# Side-chain swaps in an antibody Fv designed against the ESRP2 RRM domain

The binder covers a patch of strands and neighbouring loops on an RNA recognition motif (RRM) domain of human epithelial splicing regulatory protein 2 (ESRP2). This surface mixes exposed tyrosines and a valine with charged side chains.

Target sequence: DCVRLRGLPYTATIEDILSFLGEAAADIRPHGVHMVLNQQGRPSGDAFIQMTSAERALAAAQRCHKKVMKERYVEVVPCST

Starting antibody Fv: VH: QVQLVQSGAEVKKPGASVKVSCKASGYTFTDGFIHWVRQAPGQGLEWMGYIWPYDGRTNYHQNFKDRVTMTRDTSISTAYMELSRLRSDDTAVYYCARSEVTPDGGKGLDPWGQGTTVTVSS VL: DIVMSQSPSSLSASVGDRVTITCKSSQSLYAEYDGKNFLAWYQQKPGKSPKLLIYWASTRESGVPDRFSGSGSGTDFTLTISSLQPEDFATYYCQQSLDGYTFGQGTKLEIK

Co-folded model of the target and the binder:
Amino acid sequence: DCVRLRGLPYTATIEDILSFLGEAAADIRPHGVHMVLNQQGRPSGDAFIQMTSAERALAAAQRCHKKVMKERYVEVVPCST
Amino acid sequence: QVQLVQSGAEVKKPGASVKVSCKASGYTFTDGFIHWVRQAPGQGLEWMGYIWPYDGRTNYHQNFKDRVTMTRDTSISTAYMELSRLRSDDTAVYYCARSEVTPDGGKGLDPWGQGTTVTVSS
Amino acid sequence: DIVMSQSPSSLSASVGDRVTITCKSSQSLYAEYDGKNFLAWYQQKPGKSPKLLIYWASTRESGVPDRFSGSGSGTDFTLTISSLQPEDFATYYCQQSLDGYTFGQGTKLEIK
Repeated sequence: DCVRLRGLPYTATIEDILSFLGEAAADIRPHGVHMVLNQQGRPSGDAFIQMTSAERALAAAQRCHKKVMKERYVEVVPCST
Repeated sequence: QVQLVQSGAEVKKPGASVKVSCKASGYTFTDGFIHWVRQAPGQGLEWMGYIWPYDGRTNYHQNFKDRVTMTRDTSISTAYMELSRLRSDDTAVYYCARSEVTPDGGKGLDPWGQGTTVTVSS
Repeated sequence: DIVMSQSPSSLSASVGDRVTITCKSSQSLYAEYDGKNFLAWYQQKPGKSPKLLIYWASTRESGVPDRFSGSGSGTDFTLTISSLQPEDFATYYCQQSLDGYTFGQGTKLEIK
């Protein structure tokens, strides 16, 4: 019931992630966007998105994988928490 | 050979606008971002923003956000930068430069156009 | 913005000398997902556009002579010219691309 975003722009915000996911953003659980931070507390290029179901996670990955956020291709793959 | 060729020098009065063109050749125009960078006389390089010709998305530096418009015409592989409400301190050489759209980030800007001198004087 | 500071602002050197130019950033430029530092070096000769020399702190762009090398990581970076040639008279810029695109103020290299 999760997707992992990899290769995010290092300037990405939660708003950028929601915009990138488009219609799939409606399938995110409350407070389900978790950006991974480095030791300095800055974005590391990864995020985990909790989805309402495994079917929605797979659909999000299929629609968004290797699409471009800002200036970078982003990998979107299903994951387990 | 990958090449960016810019339009010629411009002389403008304060308050006017200028539109500089950047024609790309030697690669698929939609596979790279076009950045605009300026350099005032005797000064360093100042990044203004980029456009992705594929879908026209832009990213402007905050200092230019309310005065710059970047566009493109994919049918002629040409990017444009328009700067409005010109001031004398907008006198500079304006460069376009490419970054590749690849999974690897941070590869810098290559190639650069030859530059377009814009002079703003009363 | 990430601030980029170069030193020295200018220097003079003779043909054959080893020249070192430094660049410091206000934040680490290490990009964890990419495993690279997002630091580039450019050469600009008078009246010409900049030319990319090095990206990822130490990777030479194709066609750049091997006398140019880059090193460093995090916040401290160095461009070295191992044996200065007459055509190396230019201004050199570092540039970060981790958060926006910010150039250092430049280092002018004059040949004695």

Residues are numbered sequentially along each chain, not by an antibody scheme. At the start, the heavy-chain loops cover the target from V68 to Y73, while the light-chain loops gather around target Y10 and reach R6, R42 and R72.

Nothing here is measured in a laboratory: all structures and outcomes are computed predictions. Each variant is made from, and compared with, the baseline, meaning the best design up to that point.

## Heavy-chain W52->F

Heavy-chain W52, in CDR-H2, rests against target V68. With phenylalanine in its place, computed binding goes down. F52 still meets V68, and light-chain Y33 gains a hydrogen bond to target E75, but the bonds from heavy-chain R57 to the target K70 backbone and from light-chain S28 to target R42 are lost. The smaller ring may seat the binder differently.

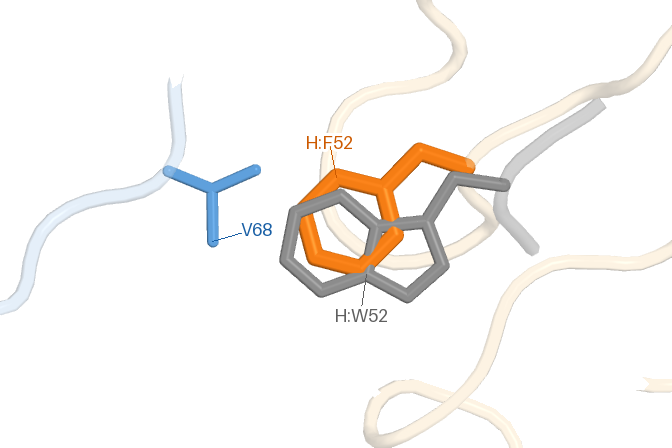
Heavy-chain W52->F beside target V68, with the old side chain in gray, the new one in orange and the target in blue. Only one of the repeated predictions is pictured each time, with dashes for its possible hydrogen bonds; only those that persist from model to model count as bonds in the text.

## Light-chain D34->W

In CDR-L1, light-chain D34 forms a salt bridge with target R72 and hydrogen-bonds to target Y10. Computed binding goes down sharply with tryptophan. The variant has no reliably predicted pose, so its contacts are unknown, but lost charge and added bulk are both plausible causes.

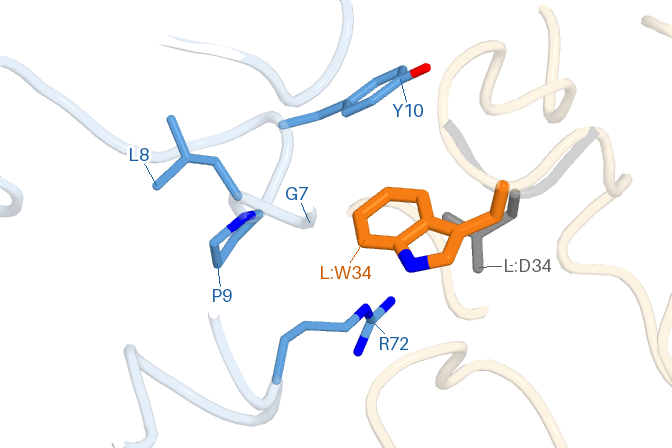
Light-chain D34->W with target G7, L8, P9, Y10 and R72.

## Heavy-chain G105->Q

This swap adds a side chain to a CDR-H3 glycine that only grazes target R72. Computed binding goes far down, and the binder's placement becomes uncertain. So faint a contact does not explain the loss; the loop may need glycine's small size or backbone freedom.

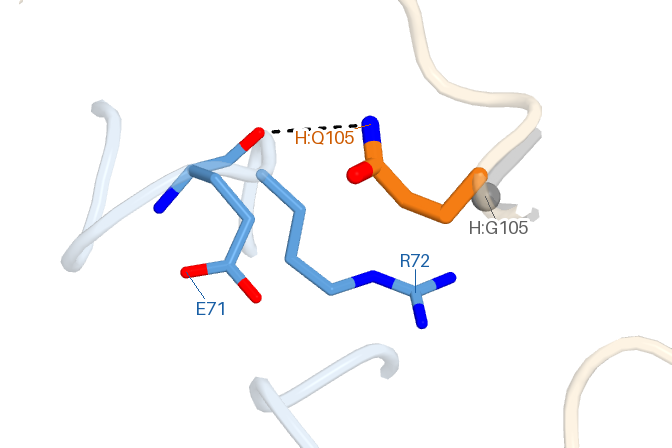
Heavy-chain G105->Q near target E71 and R72.

## Light-chain D34->N

Asparagine is a neutral near-copy of light-chain D34, the partner of target Y10 and R72. The swap sends computed binding steeply down, and no dependable pose emerges. Because the shape hardly changes, the negative charge facing R72 is probably what matters.

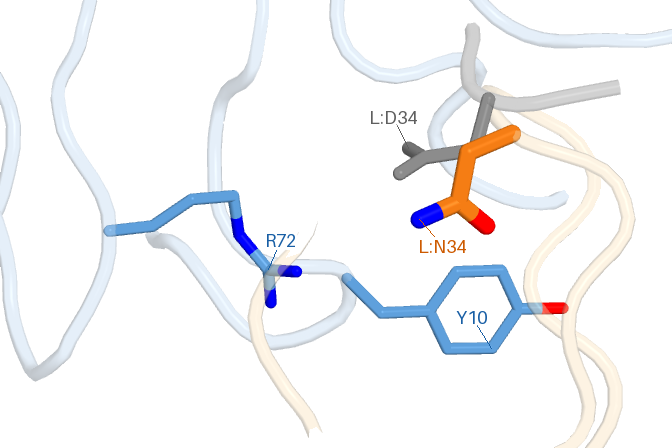
Light-chain D34->N with target Y10 and R72.

## Heavy-chain W52->Y

Here tyrosine replaces the heavy-chain tryptophan lying against target V68. Computed binding goes down. Y52 keeps that contact, but heavy-chain R57 loses its packing against V68 and its hydrogen bond to the target K70 backbone. Phenylalanine costs the same bond, which suggests that tryptophan's larger ring helps to position R57.

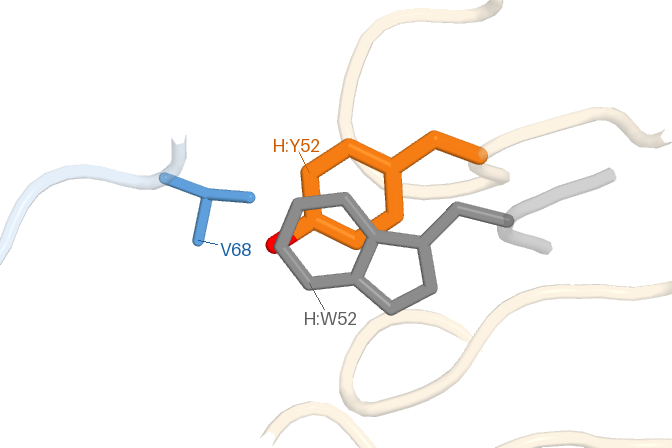
Heavy-chain W52->Y beside target V68.

## Light-chain G100->A

Light-chain G100, in CDR-L3, lies just within reach of target T11. When it becomes alanine, computed binding goes down. A100 makes no consistent contact with the target, so the contacts offer little explanation, although the added methyl group could disturb the loop.

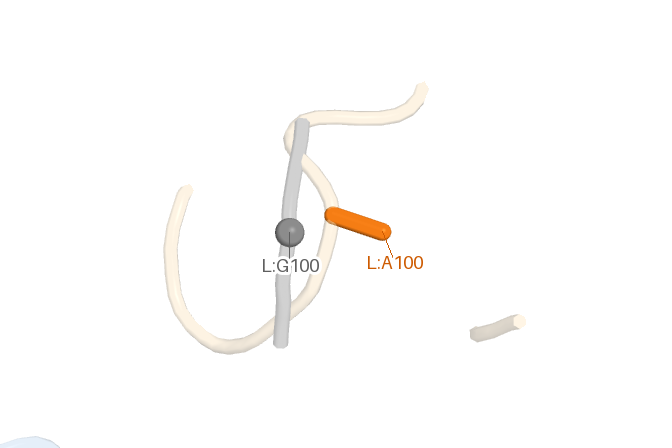
Light-chain G100->A, with no target residue near enough to be drawn.

## Heavy-chain F33->K

The ring of heavy-chain F33, in CDR-H1, lies against target E71. With lysine there, computed binding goes down by a wide margin, and the complex cannot be modelled with confidence. Although lysine could in principle pair with glutamate, the ring's flat packing surface seems to be worth more.

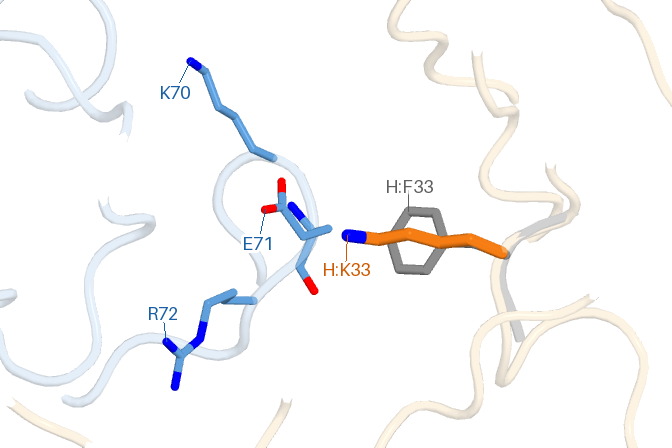
Heavy-chain F33->K laid onto the baseline's pose, with target K70, E71 and R72.

## Light-chain A31->Y

Light-chain A31, in CDR-L1, offers a small side chain to target Y10. On the swap to tyrosine, computed binding goes up strongly, and this variant becomes the baseline.

Y31 hydrogen-bonds to the backbone of target L8 and nestles against P9, Y10, P43 and G45, while light-chain Y33 also gains contact with target G45. Light-chain Y33 and D34 give up their hydrogen bonds to target Y10. The new ring probably more than repays that loss by filling space between target loops and anchoring its hydroxyl on the backbone.

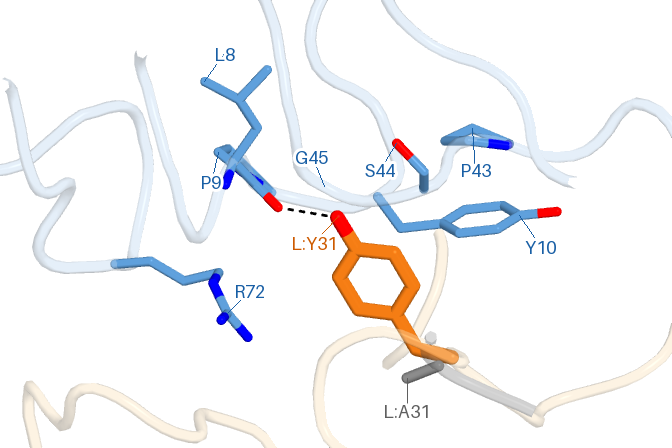
Light-chain A31->Y among target L8, P9, Y10, P43 and G45.

## Light-chain L98->Y

From CDR-L3, light-chain L98 also leans on target Y10. Tyrosine at this position takes computed binding far down and leaves the pose unresolved. Leucine may already fill the available space, leaving no room for a longer, rigid side chain.

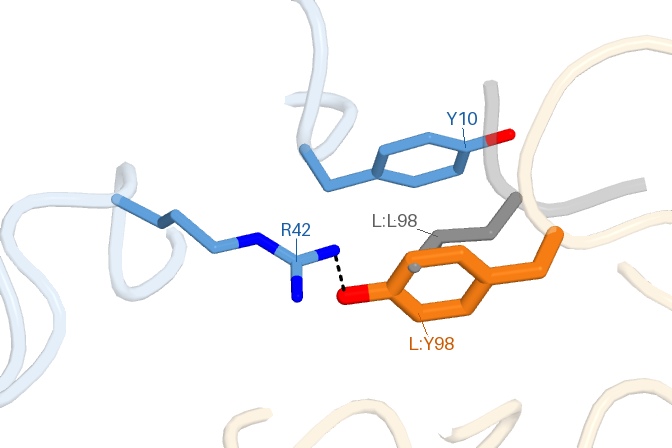
Light-chain L98->Y near target Y10 and R42.

## Heavy-chain V101->Y

Heavy-chain V101, in CDR-H3, sits against target Y73. Computed binding goes down markedly when it becomes tyrosine. Y101 touches target V68 as well as Y73, but heavy-chain R57 loses its hydrogen bond to the target K70 backbone. The ring likely crowds this region, so a wider reach need not mean a better fit.

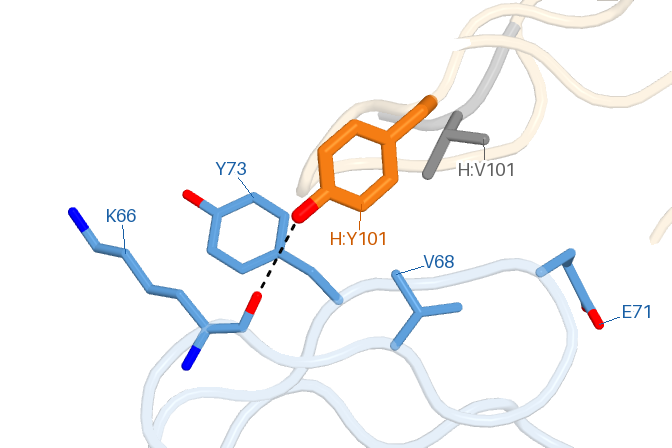
Heavy-chain V101->Y with target K66, V68, E71 and Y73.

## Light-chain Y33->F

This swap removes the hydroxyl from light-chain Y33, a CDR-L1 residue lying across target R6, G7 and G45. Computed binding is essentially unchanged, and the baseline keeps tyrosine. F33 covers the same residues, suggesting that the ring does the work.

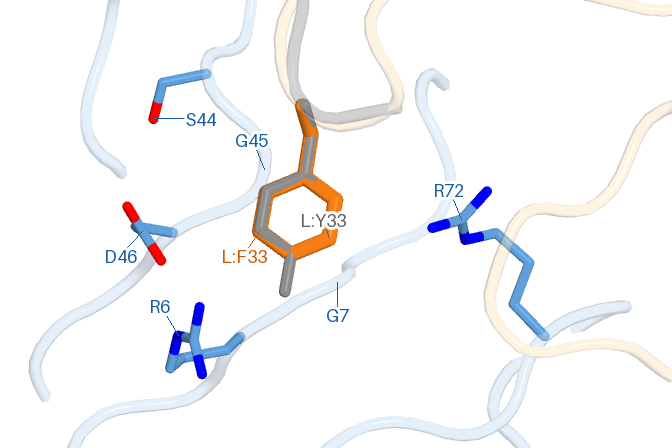
Light-chain Y33->F with target R6, G7 and G45.

## Heavy-chain T102->D

Heavy-chain T102, in CDR-H3, only skims target E71, R72 and Y73. With aspartate, computed binding goes up, and the swap joins light-chain Y31 in the baseline.

The D102 backbone hydrogen-bonds to the backbones of target E71 and Y73, and the residue packs against E71 and R72. Heavy-chain V101 and light-chain Y31 gain contact with target R72. In exchange, heavy-chain P103 loses its backbone bond to R72, and Y31 loses contact with target P9 and P43. The closer backbone pairing appears to outweigh both these losses and the like charge of nearby E71.

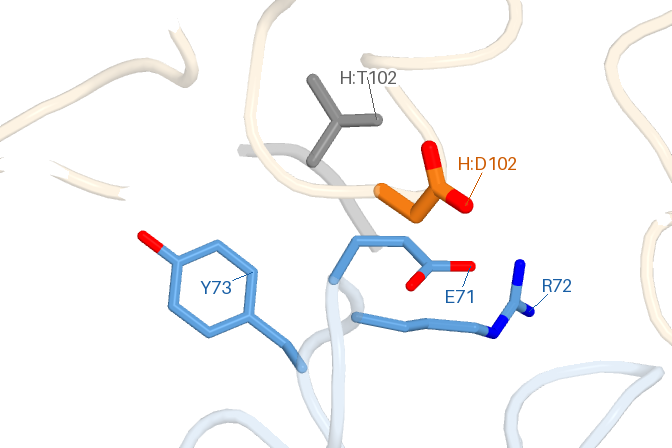
Heavy-chain T102->D alongside target E71, R72 and Y73.

## Heavy-chain V101->D

In the current baseline, heavy-chain V101 contacts target V68, R72 and Y73. Aspartate drives computed binding sharply down. D101 hydrogen-bonds to Y73 and packs only there, while heavy-chain D102 loses its backbone bond and packing with target E71. Together with the tyrosine variant, this suggests that the site needs a compact, nonpolar side chain.

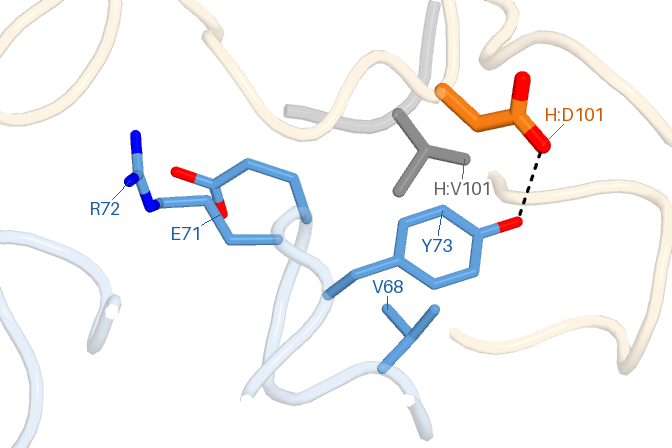
Heavy-chain V101->D with target V68, E71, R72 and Y73.

## Heavy-chain Y50->F

Heavy-chain Y50, in CDR-H2, both hydrogen-bonds to and rests against target E71. Without its hydroxyl, computed binding goes down steeply. F50 scarcely reaches E71, and light-chain Y31 loses contact with target R72. Unlike the hydroxyl of light-chain Y33, this one seems to be an anchor, probably because it bonds to a charged partner.

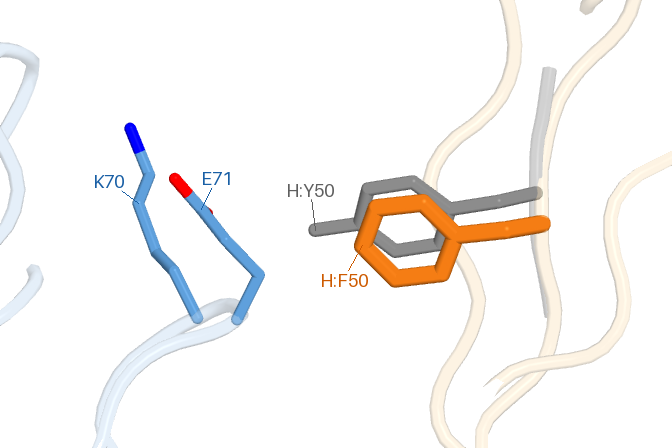
Heavy-chain Y50->F near target K70 and E71.

## Light-chain Y31->E

Light-chain Y31 now bonds to the target L8 backbone and fits against target Y10, G45 and R72. When glutamate replaces it, computed binding goes far down, with no trustworthy pose. Even with R72 nearby, a flexible acid presumably cannot replace the ring's packing or donate a hydrogen bond as the hydroxyl can.

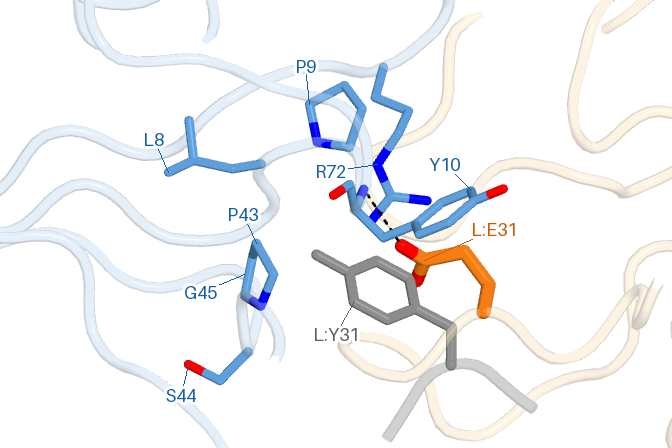
Light-chain Y31->E among target L8, Y10, G45 and R72.

## Light-chain Y33->N

A small amide here replaces the light-chain ring that covers target R6, G7 and G45. Computed binding goes down. N33 retains only G45, and packing is also lost between heavy-chain D102 and target E71, while light-chain Y31 trades target R72 for P9. Since phenylalanine is tolerated, the missing aromatic surface is the likely cause.

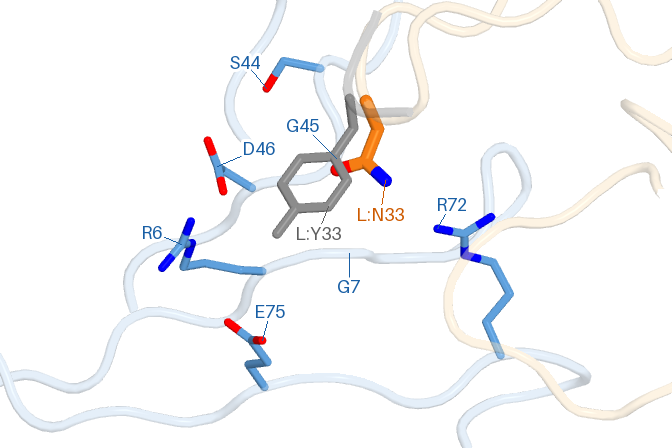
Light-chain Y33->N with target R6, G7, G45 and R72.

## Light-chain D34->L

In this baseline, the contact made by light-chain D34 is its salt bridge with target R72. Computed binding goes down heavily with leucine. L34 lies against R72 but cannot pair with its charge. Heavy-chain P103 regains its bond to R72, yet heavy-chain Y50 loses packing with target E71, as does heavy-chain V101 with target V68 and R72. Every swap tried at light-chain position 34 removes the charge and is costly, which points to the salt bridge.

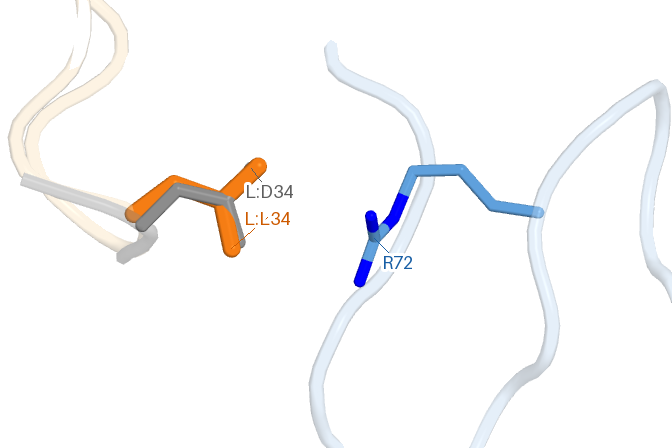
Light-chain D34->L beside target R72.

## Heavy-chain Y50->D

Aspartate takes the place of the heavy-chain tyrosine that bonds to and packs against target E71. Computed binding goes down greatly. D50 puts a negative charge close to E71, and heavy-chain D102 loses its packing with target E71 and R72. As with phenylalanine, the missing hydrogen bond probably matters, here perhaps compounded by repulsion.

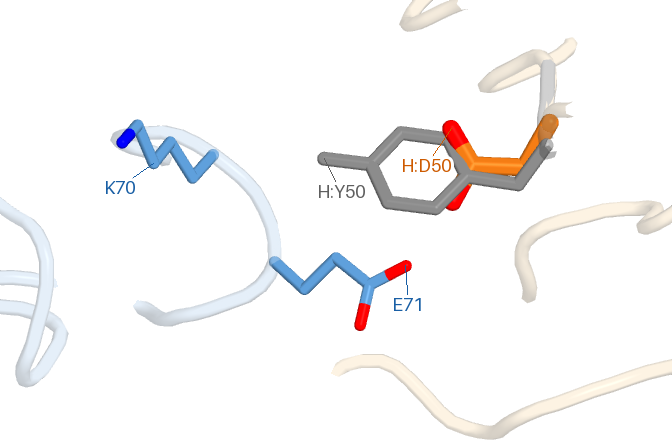
Heavy-chain Y50->D near target K70 and E71.

## Light-chain A31->Y + heavy-chain T102->D

The best design overall carries light-chain A31->Y + heavy-chain T102->D. Its computed binding is far above that of the starting Fv, and its interface is predicted with confidence.

Final sequence: VH: QVQLVQSGAEVKKPGASVKVSCKASGYTFTDGFIHWVRQAPGQGLEWMGYIWPYDGRTNYHQNFKDRVTMTRDTSISTAYMELSRLRSDDTAVYYCARSEVDPDGGKGLDPWGQGTTVTVSS VL: DIVMSQSPSSLSASVGDRVTITCKSSQSLYYEYDGKNFLAWYQQKPGKSPKLLIYWASTRESGVPDRFSGSGSGTDFTLTISSLQPEDFATYYCQQSLDGYTFGQGTKLEIK

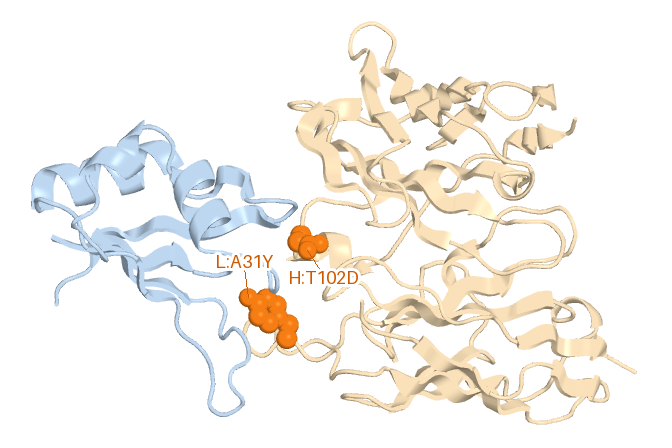
The whole final complex, with the target in pale blue, the binder in pale orange and the side chains that differ from the start as orange spheres.

## What the predictions favor on this target

Around target Y10 and its neighbouring loops, the predictions favor tyrosine at light-chain position 31, where it can fill space and bond to the target L8 backbone. They also favor an aromatic ring at light-chain 33, with or without a hydroxyl, leucine at light-chain 98, and aspartate at light-chain 34 to pair with target R72.

Along target V68 to Y73, the preferred heavy-chain residues are Y50 and F33 against target E71, the large ring of W52 against target V68, compact V101, and D102 with its backbone paired to the target's.

The changes to avoid, by these predictions, are neutralizing light-chain D34, removing the hydroxyl of heavy-chain Y50, and putting a large ring at heavy-chain 101 or light-chain 98. Charged replacements for packing residues fare poorly even beside an opposite target charge. Heavy-chain G105 and light-chain G100 are best left as glycine, although they hardly meet the target.